Reading a minibinder's interface with a Nomurabacteria nuclease-domain protein

The surface covered by the binder was an exposed strand of the target, together with the loops beside it. The target was a Phage-Barnase-EndoU-ColicinE5/D-RelE like nuclease 3 domain-containing protein from Candidatus Nomurabacteria, possibly just one domain of it, and the binder had 83 residues. Every structure here was computed, and every verdict came from predictions about the interface rather than measured affinities.

The target sequence: MKENSNFYVDENLKLKEYLEKAKTLYIKNNEIYCPYFQQKITLNSDGFNHLQFKPNRMPRNISAQIRKLSLLKRALEIIPKIGTLQEYRTRIEKVGKKGNDNFFKTKNVQYWGFHAILQDKKNKIIIVLKQIGDGKIIFWSVMADSKQKLYKDGIEEE

The starting binder: MTLKIRSEPDVPFDPNAKVRVYIYDESGKLLMSFTAEESREMLKELVRKLEEVAKNNGSREFKVKVVNDDGTIVAKMKVKYED

Modelled complex:
């Protein structure tokens, strides 16, 4: 049961370091002004968990988590400069915990995808923000844009 | 049902600028237009208008142009309703 144990241990230590840096960034930048909305967006535990887990609560693989976490600082630096929108989605979703009637509430959920070209003029990252109903707009995800991705649609899960 | 919008801006986009929005079907027929006094608020009205035209026309795909006061196209959008 110790297959790839040295590789696995090294990867977990690296992930732990990235997670600790990300937690520091979330504390330091718990709200960031976004010009597109003319309001602050929030870094909270839902967005932080989304960098680590898929919607089915399965952990993302370690390398995928590290890739997202490695882009976090750049994403936070870009948010105050956002002026254009490239992707938008909205749908009705079940949200939160069951209410007093043992049913989930449904709310309109909105996602915004912002594409930013990095300083090298070749690489692009995609920043996704999310809002449930009239709640806070939160940082939801960041990813690198793959040159082999036909649609370059960042709001869809990778 | 999910509404999906994909946009490509051609020039720096001013979220405070007044914009005119044109909604076309796949054939290029103009279905509706409206003005947003501030472009950042345009999206809410666009979603409402798209629901109206989709209901009246049965189409699930549209094209949108967003134009500022001087006629410059500041965004082109592809719109799709998916199940």
């Amino acid at each position: 049961m110790k297959e790839n144990s040295n590789f696995y241990v090294d990867e977990n230590l690296k992930l732990k370091e990235y997670l600790e840096k990300a937690k520091t960034l979330y504390i330091k930048n718990n709200e960031i002004y976004c010009p597109y909305f003319q309001q602050k967006i929030t870094l909270n535990s839902d967005g932080f968990n989304h960098l680590q887990f898929k919607p089915n609560r399965m952990p993302r693989n370690i390398s995928a988590q590290i890739r997202k976490l490695s882009l976090l600082k750049r994403a936070l630096e870009i948010i105050p400069k956002i002026g254009t929108l490239q992707e938008y989605r909205t749908r009705i979703e079940k949200v939160g915990k069951k209410g007093n009637d043992n049913f989930f509430k449904t709310k309109n959920v909105q996602y915004w995808g912002f594409h930013a070209i990095l300083q090298d003029k070749k690489n692009k990252i995609i920043i996704v923000l999310k809002q449930i109903g009239d709640g806070k707009i939160i940082f939801w995800s960041v990813m690198a844009d793959s040159k082999q991705k036909l649609y370059k649609d960042g709001i869809e899960e990778e | 049902m999910t509404l999906k919008i994909r946009s490509e801006p051609d020039v720096p986009f001013d979220p405070n600028a007044k914009v005119r929005v044109y909604i076309y079907d796949e054939s290029g027929k103009l279905l509706m237009s409206f003005t947003a006094e501030e472009s950042r608020e345009m999206l809410k009205e666009l979603v409402r208008k798209l629901e109206e035209v989709a209901k009246n026309n049965g189409s699930r795909e549209f094209k949108v142009k967003v134009v500022n006061d001087d006629g410059t196209i500041v965004a082109k959008m592809k719109v799709k309703y998916e199940d």

In the starting model, the binder's first strand ran alongside the target's, with backbone hydrogen bonds from binder L3, I5 and S7 to target T90, Y88 and Q86, respectively. From the binder's first helix, L43 and V47 rested on target Y88, and R40 reached target Q38. Each round mutated the best binder so far, the parent, and was compared with it.

The first round tried S7L. The serine lay against target Q86 and shared a backbone hydrogen bond with it. This mutation was predicted to improve binding and was carried forward. Leucine kept the bond and extended its packing to target L85 and E87, although binder R6 lost a salt bridge to E87. The larger, nonpolar side chain probably covered surface that serine had left open.

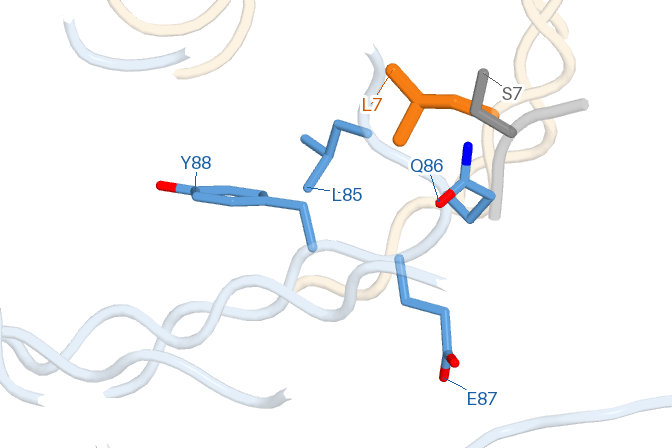
S7L beside target L85, Q86, E87 and Y88, with the old side chain in gray, the new one in orange and target residues in blue. Throughout, dashed lines are the polar contacts of just the one model drawn; a bond that most other predictions lack is treated as absent in the text.

Next came I5E, at a strand residue that bonded to the backbone of target Y88 and packed against that tyrosine. The variant underperformed badly in silico, and no reliable complex emerged. Glutamate could in principle make the same backbone bond, so the likelier problem was placing a charge in a hydrophobic contact.

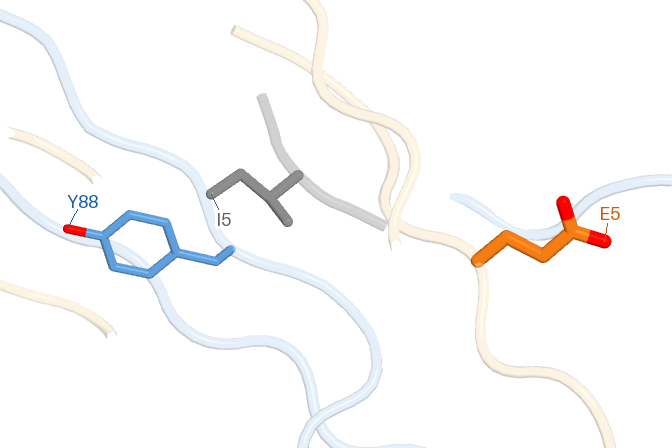
I5E near target Y88, with the variant overlaid on the parent's pose.

Round three combined R40K/V47Y in the helix, where the arginine hydrogen-bonded to target Q38 and the valine touched target Y88. Together they were expected to hurt severely, and the binder's placement became uncertain. Tyrosine may have been too bulky, or lysine a poor substitute for arginine; the pair could not tell us which.

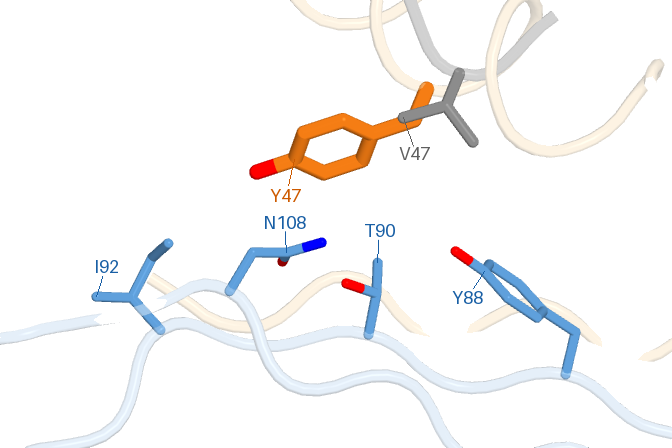
V47Y with target Y88, T90, I92 and N108.

In round four, L3D/L43I replaced a strand leucine paired with target T90 and a helix leucine resting on target Y88. The prediction was for greatly impaired binding, again without a dependable pose. Aspartate is charged and poorly suited to strands, while isoleucine branches closer to the backbone than leucine. Either change could have disturbed the packing.

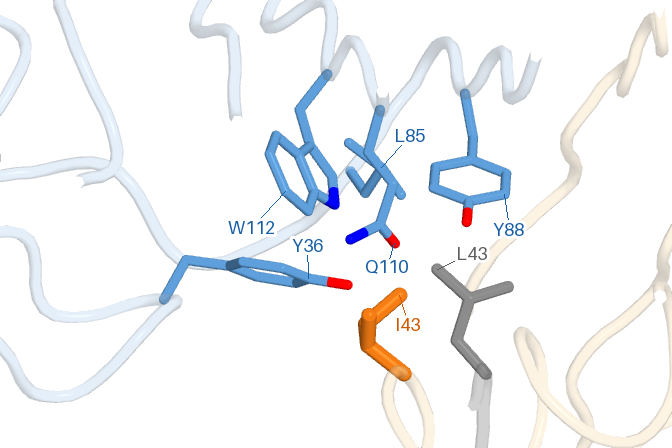
L43I among target Y36, L85, Y88, Q110 and W112.

Round five moved to the binder's tip with M1W. The methionine only grazed target T90, R91 and I92. Tryptophan underperformed the parent in silico. It still merely brushed T90 and R91, so the large ring apparently found nowhere to settle, though such faint contacts did not really explain the decline.

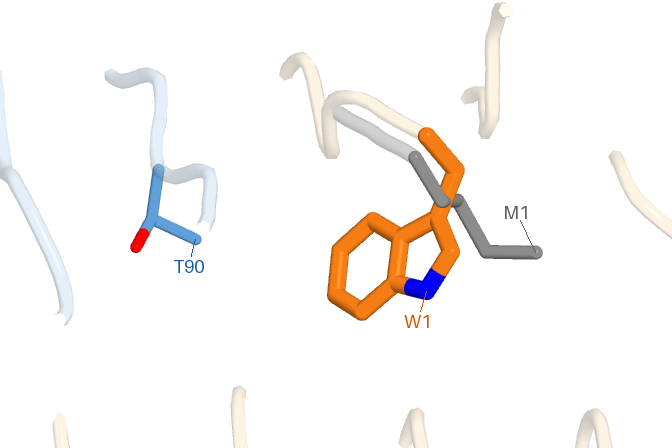
M1W next to target T90.

R6M followed, changing a strand arginine that hydrogen-bonded to the backbone of target K152. Predicted binding was essentially unchanged, and the parent was retained. Methionine gave up the bond and lay against target E87, which suggested that a long neutral side chain could stand in for the charged one.

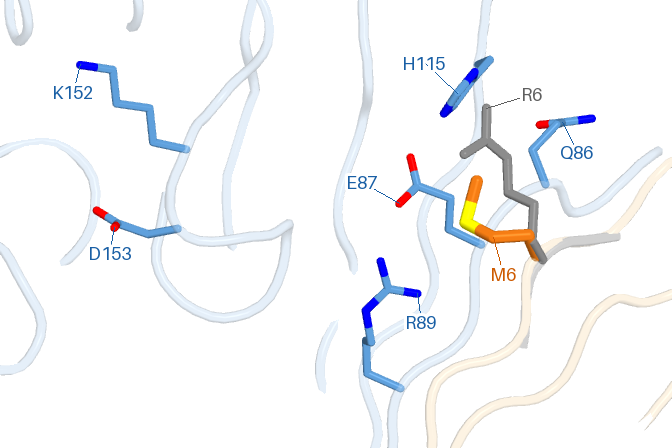
R6M with target Q86, E87, R89, H115, K152 and D153.

Round seven tested K4R/E82D. Binder K4 packed on target R89, despite their shared positive charge, and formed a salt bridge with target E156. Binder E82, on the fifth strand, sat near that same glutamate. The pair was expected to hurt. R4 stayed beside R89 and bridged to target D153 instead, while D82 made no lasting contact. These shifts offered no clear reason for the loss.

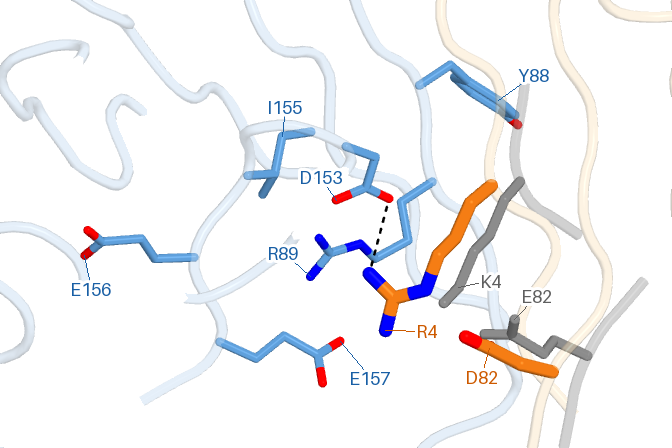
K4R/E82D with target Y88, R89, D153, I155, E156 and E157.

Round eight made the single mutation L3Q, at the leucine that packed against target T90 and bonded to its backbone. Glutamine was predicted to impair binding drastically, leaving no trustworthy arrangement of the two chains. Since even a neutral polar residue fared so poorly, this position probably depended on hydrophobic packing. That would also fit the earlier variant containing L3D.

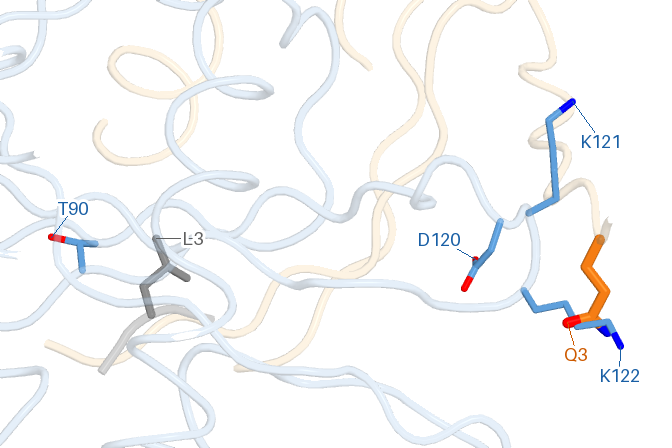
L3Q overlaid on the parent's pose, with target T90, D120, K121 and K122.

Round nine brought L7I/E38H. The leucine touched target L85, Q86 and E87, whereas binder E38, in a loop, had no persistent partner. This variant outperformed the parent in silico and took its place. I7 kept the packing on L85 and Q86 and the backbone bond, and H38 remained out of steady contact. Elsewhere, binder R40 traded its hydrogen bond to target Q38 for one to the backbone of target F37, and packed on target Y36. Isoleucine's preference for strands may have helped, but an indirect effect of the histidine could not be excluded.

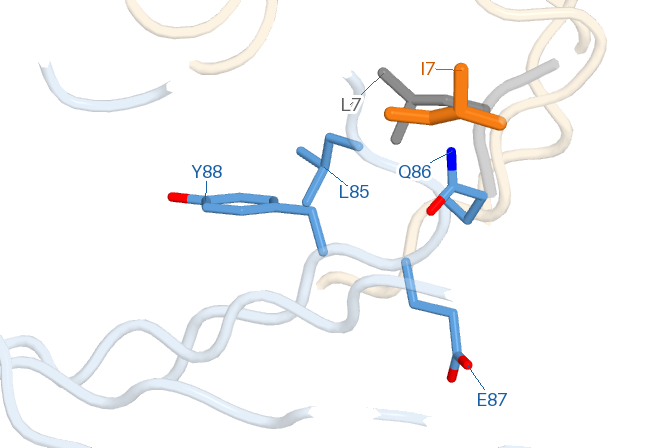
L7I beside target L85, Q86, E87 and Y88.

In round ten, T2I/F13H altered a strand threonine lying against target R91 and a loop phenylalanine lying against target Y36. The variant fell far short of the parent in silico and yielded no convincing pose. Making an aromatic contact more polar was one plausible cause, though the two mutations were not separated.

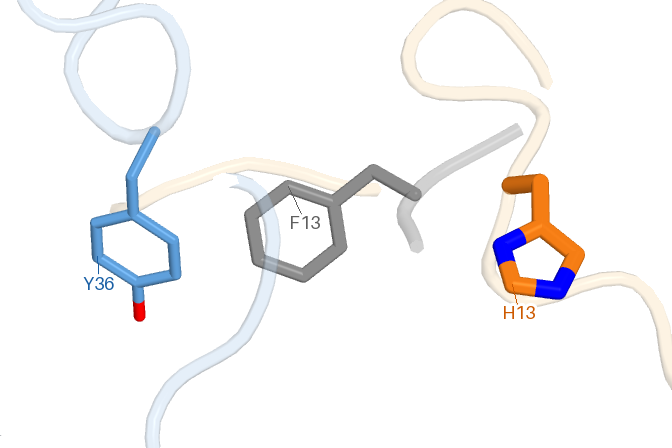
F13H near target Y36, with the variant superimposed on the parent's pose.

Round eleven tried T2I/R6A. Binder T2 again started against target R91, while R6 packed on target E87 and bonded to the backbone of target K152. The combination was predicted to impair binding. I2 touched target R89 and R91, A6 touched target Y151, and binder R40 lost its packing on Y36 and its bond to F37. Because a pose survived with T2I present, F13H looked the more suspect partner in the previous round.

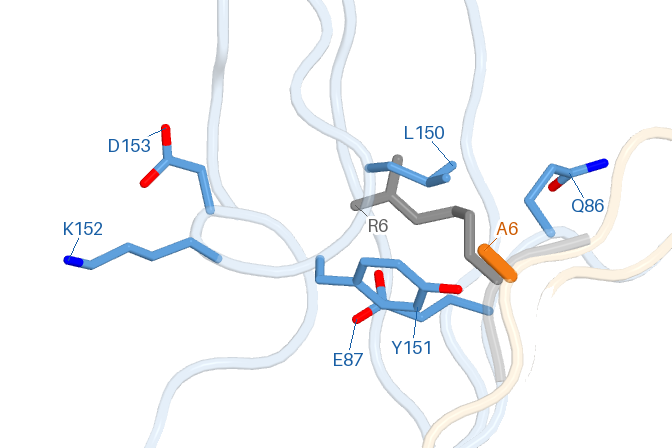
R6A with target Q86, E87, L150, Y151, K152 and D153.

Round twelve took R6A alone, removing the same arginine that reached target E87 and K152. By itself, it was expected to hurt. Alanine scarcely reached target Q86, and binder R40 again came away from target Y36 and F37. Given that methionine had been tolerated in an earlier parent, side-chain length seemed to matter more here than charge.

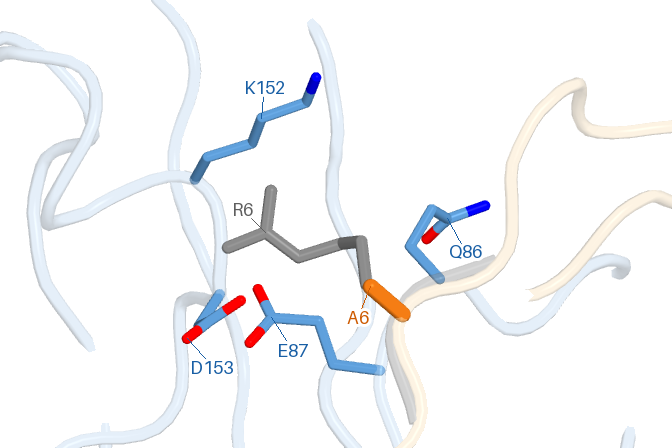
R6A with target Q86, E87, K152 and D153.

Round thirteen introduced R40Y. This helix arginine packed on target Y36 and F37 and hydrogen-bonded to the F37 backbone. Tyrosine was predicted to improve binding, and the variant became the parent. The ring lost the hydrogen bond but kept both aromatic neighbours and added target W112. Binder F13 also gained packing on target P35 and G83, with a backbone bond to G83. An aromatic side chain probably suited this cluster of rings better than a flexible, charged one.

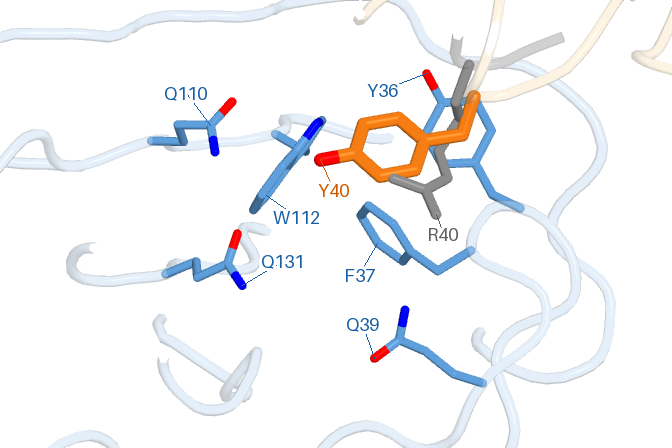
R40Y among target Y36, F37, Q39, Q110, W112 and Q131.

K4R/P9D came in round fourteen. The lysine lay against target R89, and the proline, further along the strand, against target T84 and Q86. The variant performed about as well as the parent in silico and was not adopted. R4 formed salt bridges with target D153 and E156, while D9 had no stable contact. A gain may have offset a loss, or neither may have mattered much.

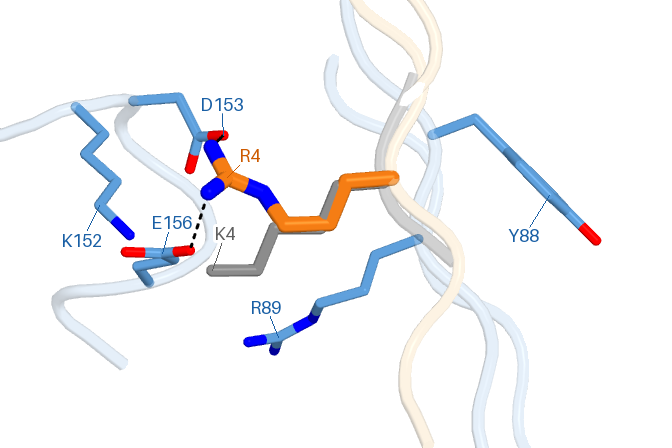
K4R with target Y88, R89, K152, D153 and E156.

Round fifteen isolated K4R, again replacing the lysine beside target R89. It was expected neither to help nor to hurt, so the parent stood. Arginine kept the packing and the like-charge pairing, without those salt bridges. The two basic residues thus seemed interchangeable, and P9D had probably cost little. The result also cast suspicion on E82D in round seven, although that parent was different.

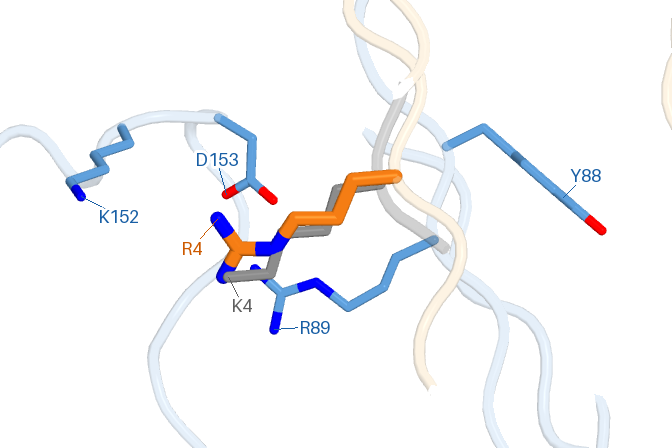
K4R with target Y88, R89, K152 and D153.

The best design overall was the one from round thirteen, carrying S7I/E38H/R40Y relative to the start. It far outperformed the starting binder in silico, and its interface was predicted with confidence.

Its sequence: MTLKIRIEPDVPFDPNAKVRVYIYDESGKLLMSFTAEHSYEMLKELVRKLEEVAKNNGSREFKVKVVNDDGTIVAKMKVKYED

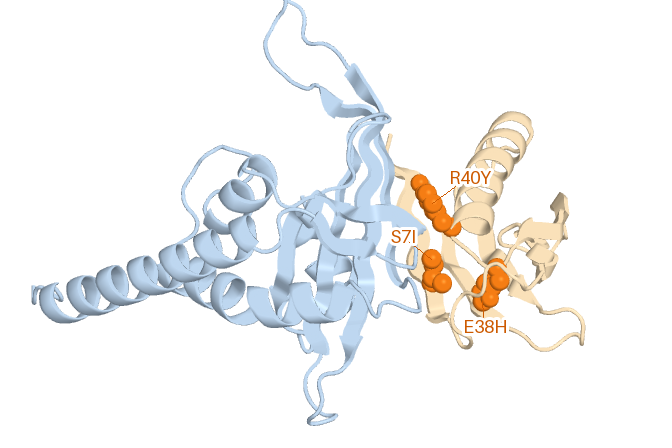
The final complex, with the target in pale blue, the binder in pale orange and side chains that differ from the start as orange spheres.

For this target, the predictions favored a binder strand paired with target Q86, Y88 and T90, carrying hydrophobic side chains: leucine at position 3, isoleucine at 5, and isoleucine or leucine at 7. They favored a long side chain at binder position 6, either basic residue at 4, and tyrosine at 40 against target Y36, F37 and W112. Binder F13 beside target Y36, and L43 and V47 over target Y88, looked worth preserving, though each was changed only as part of a pair. The changes to avoid, by these predictions, were polar or charged residues at binder positions 3 and 5, alanine at 6 and tryptophan at 1.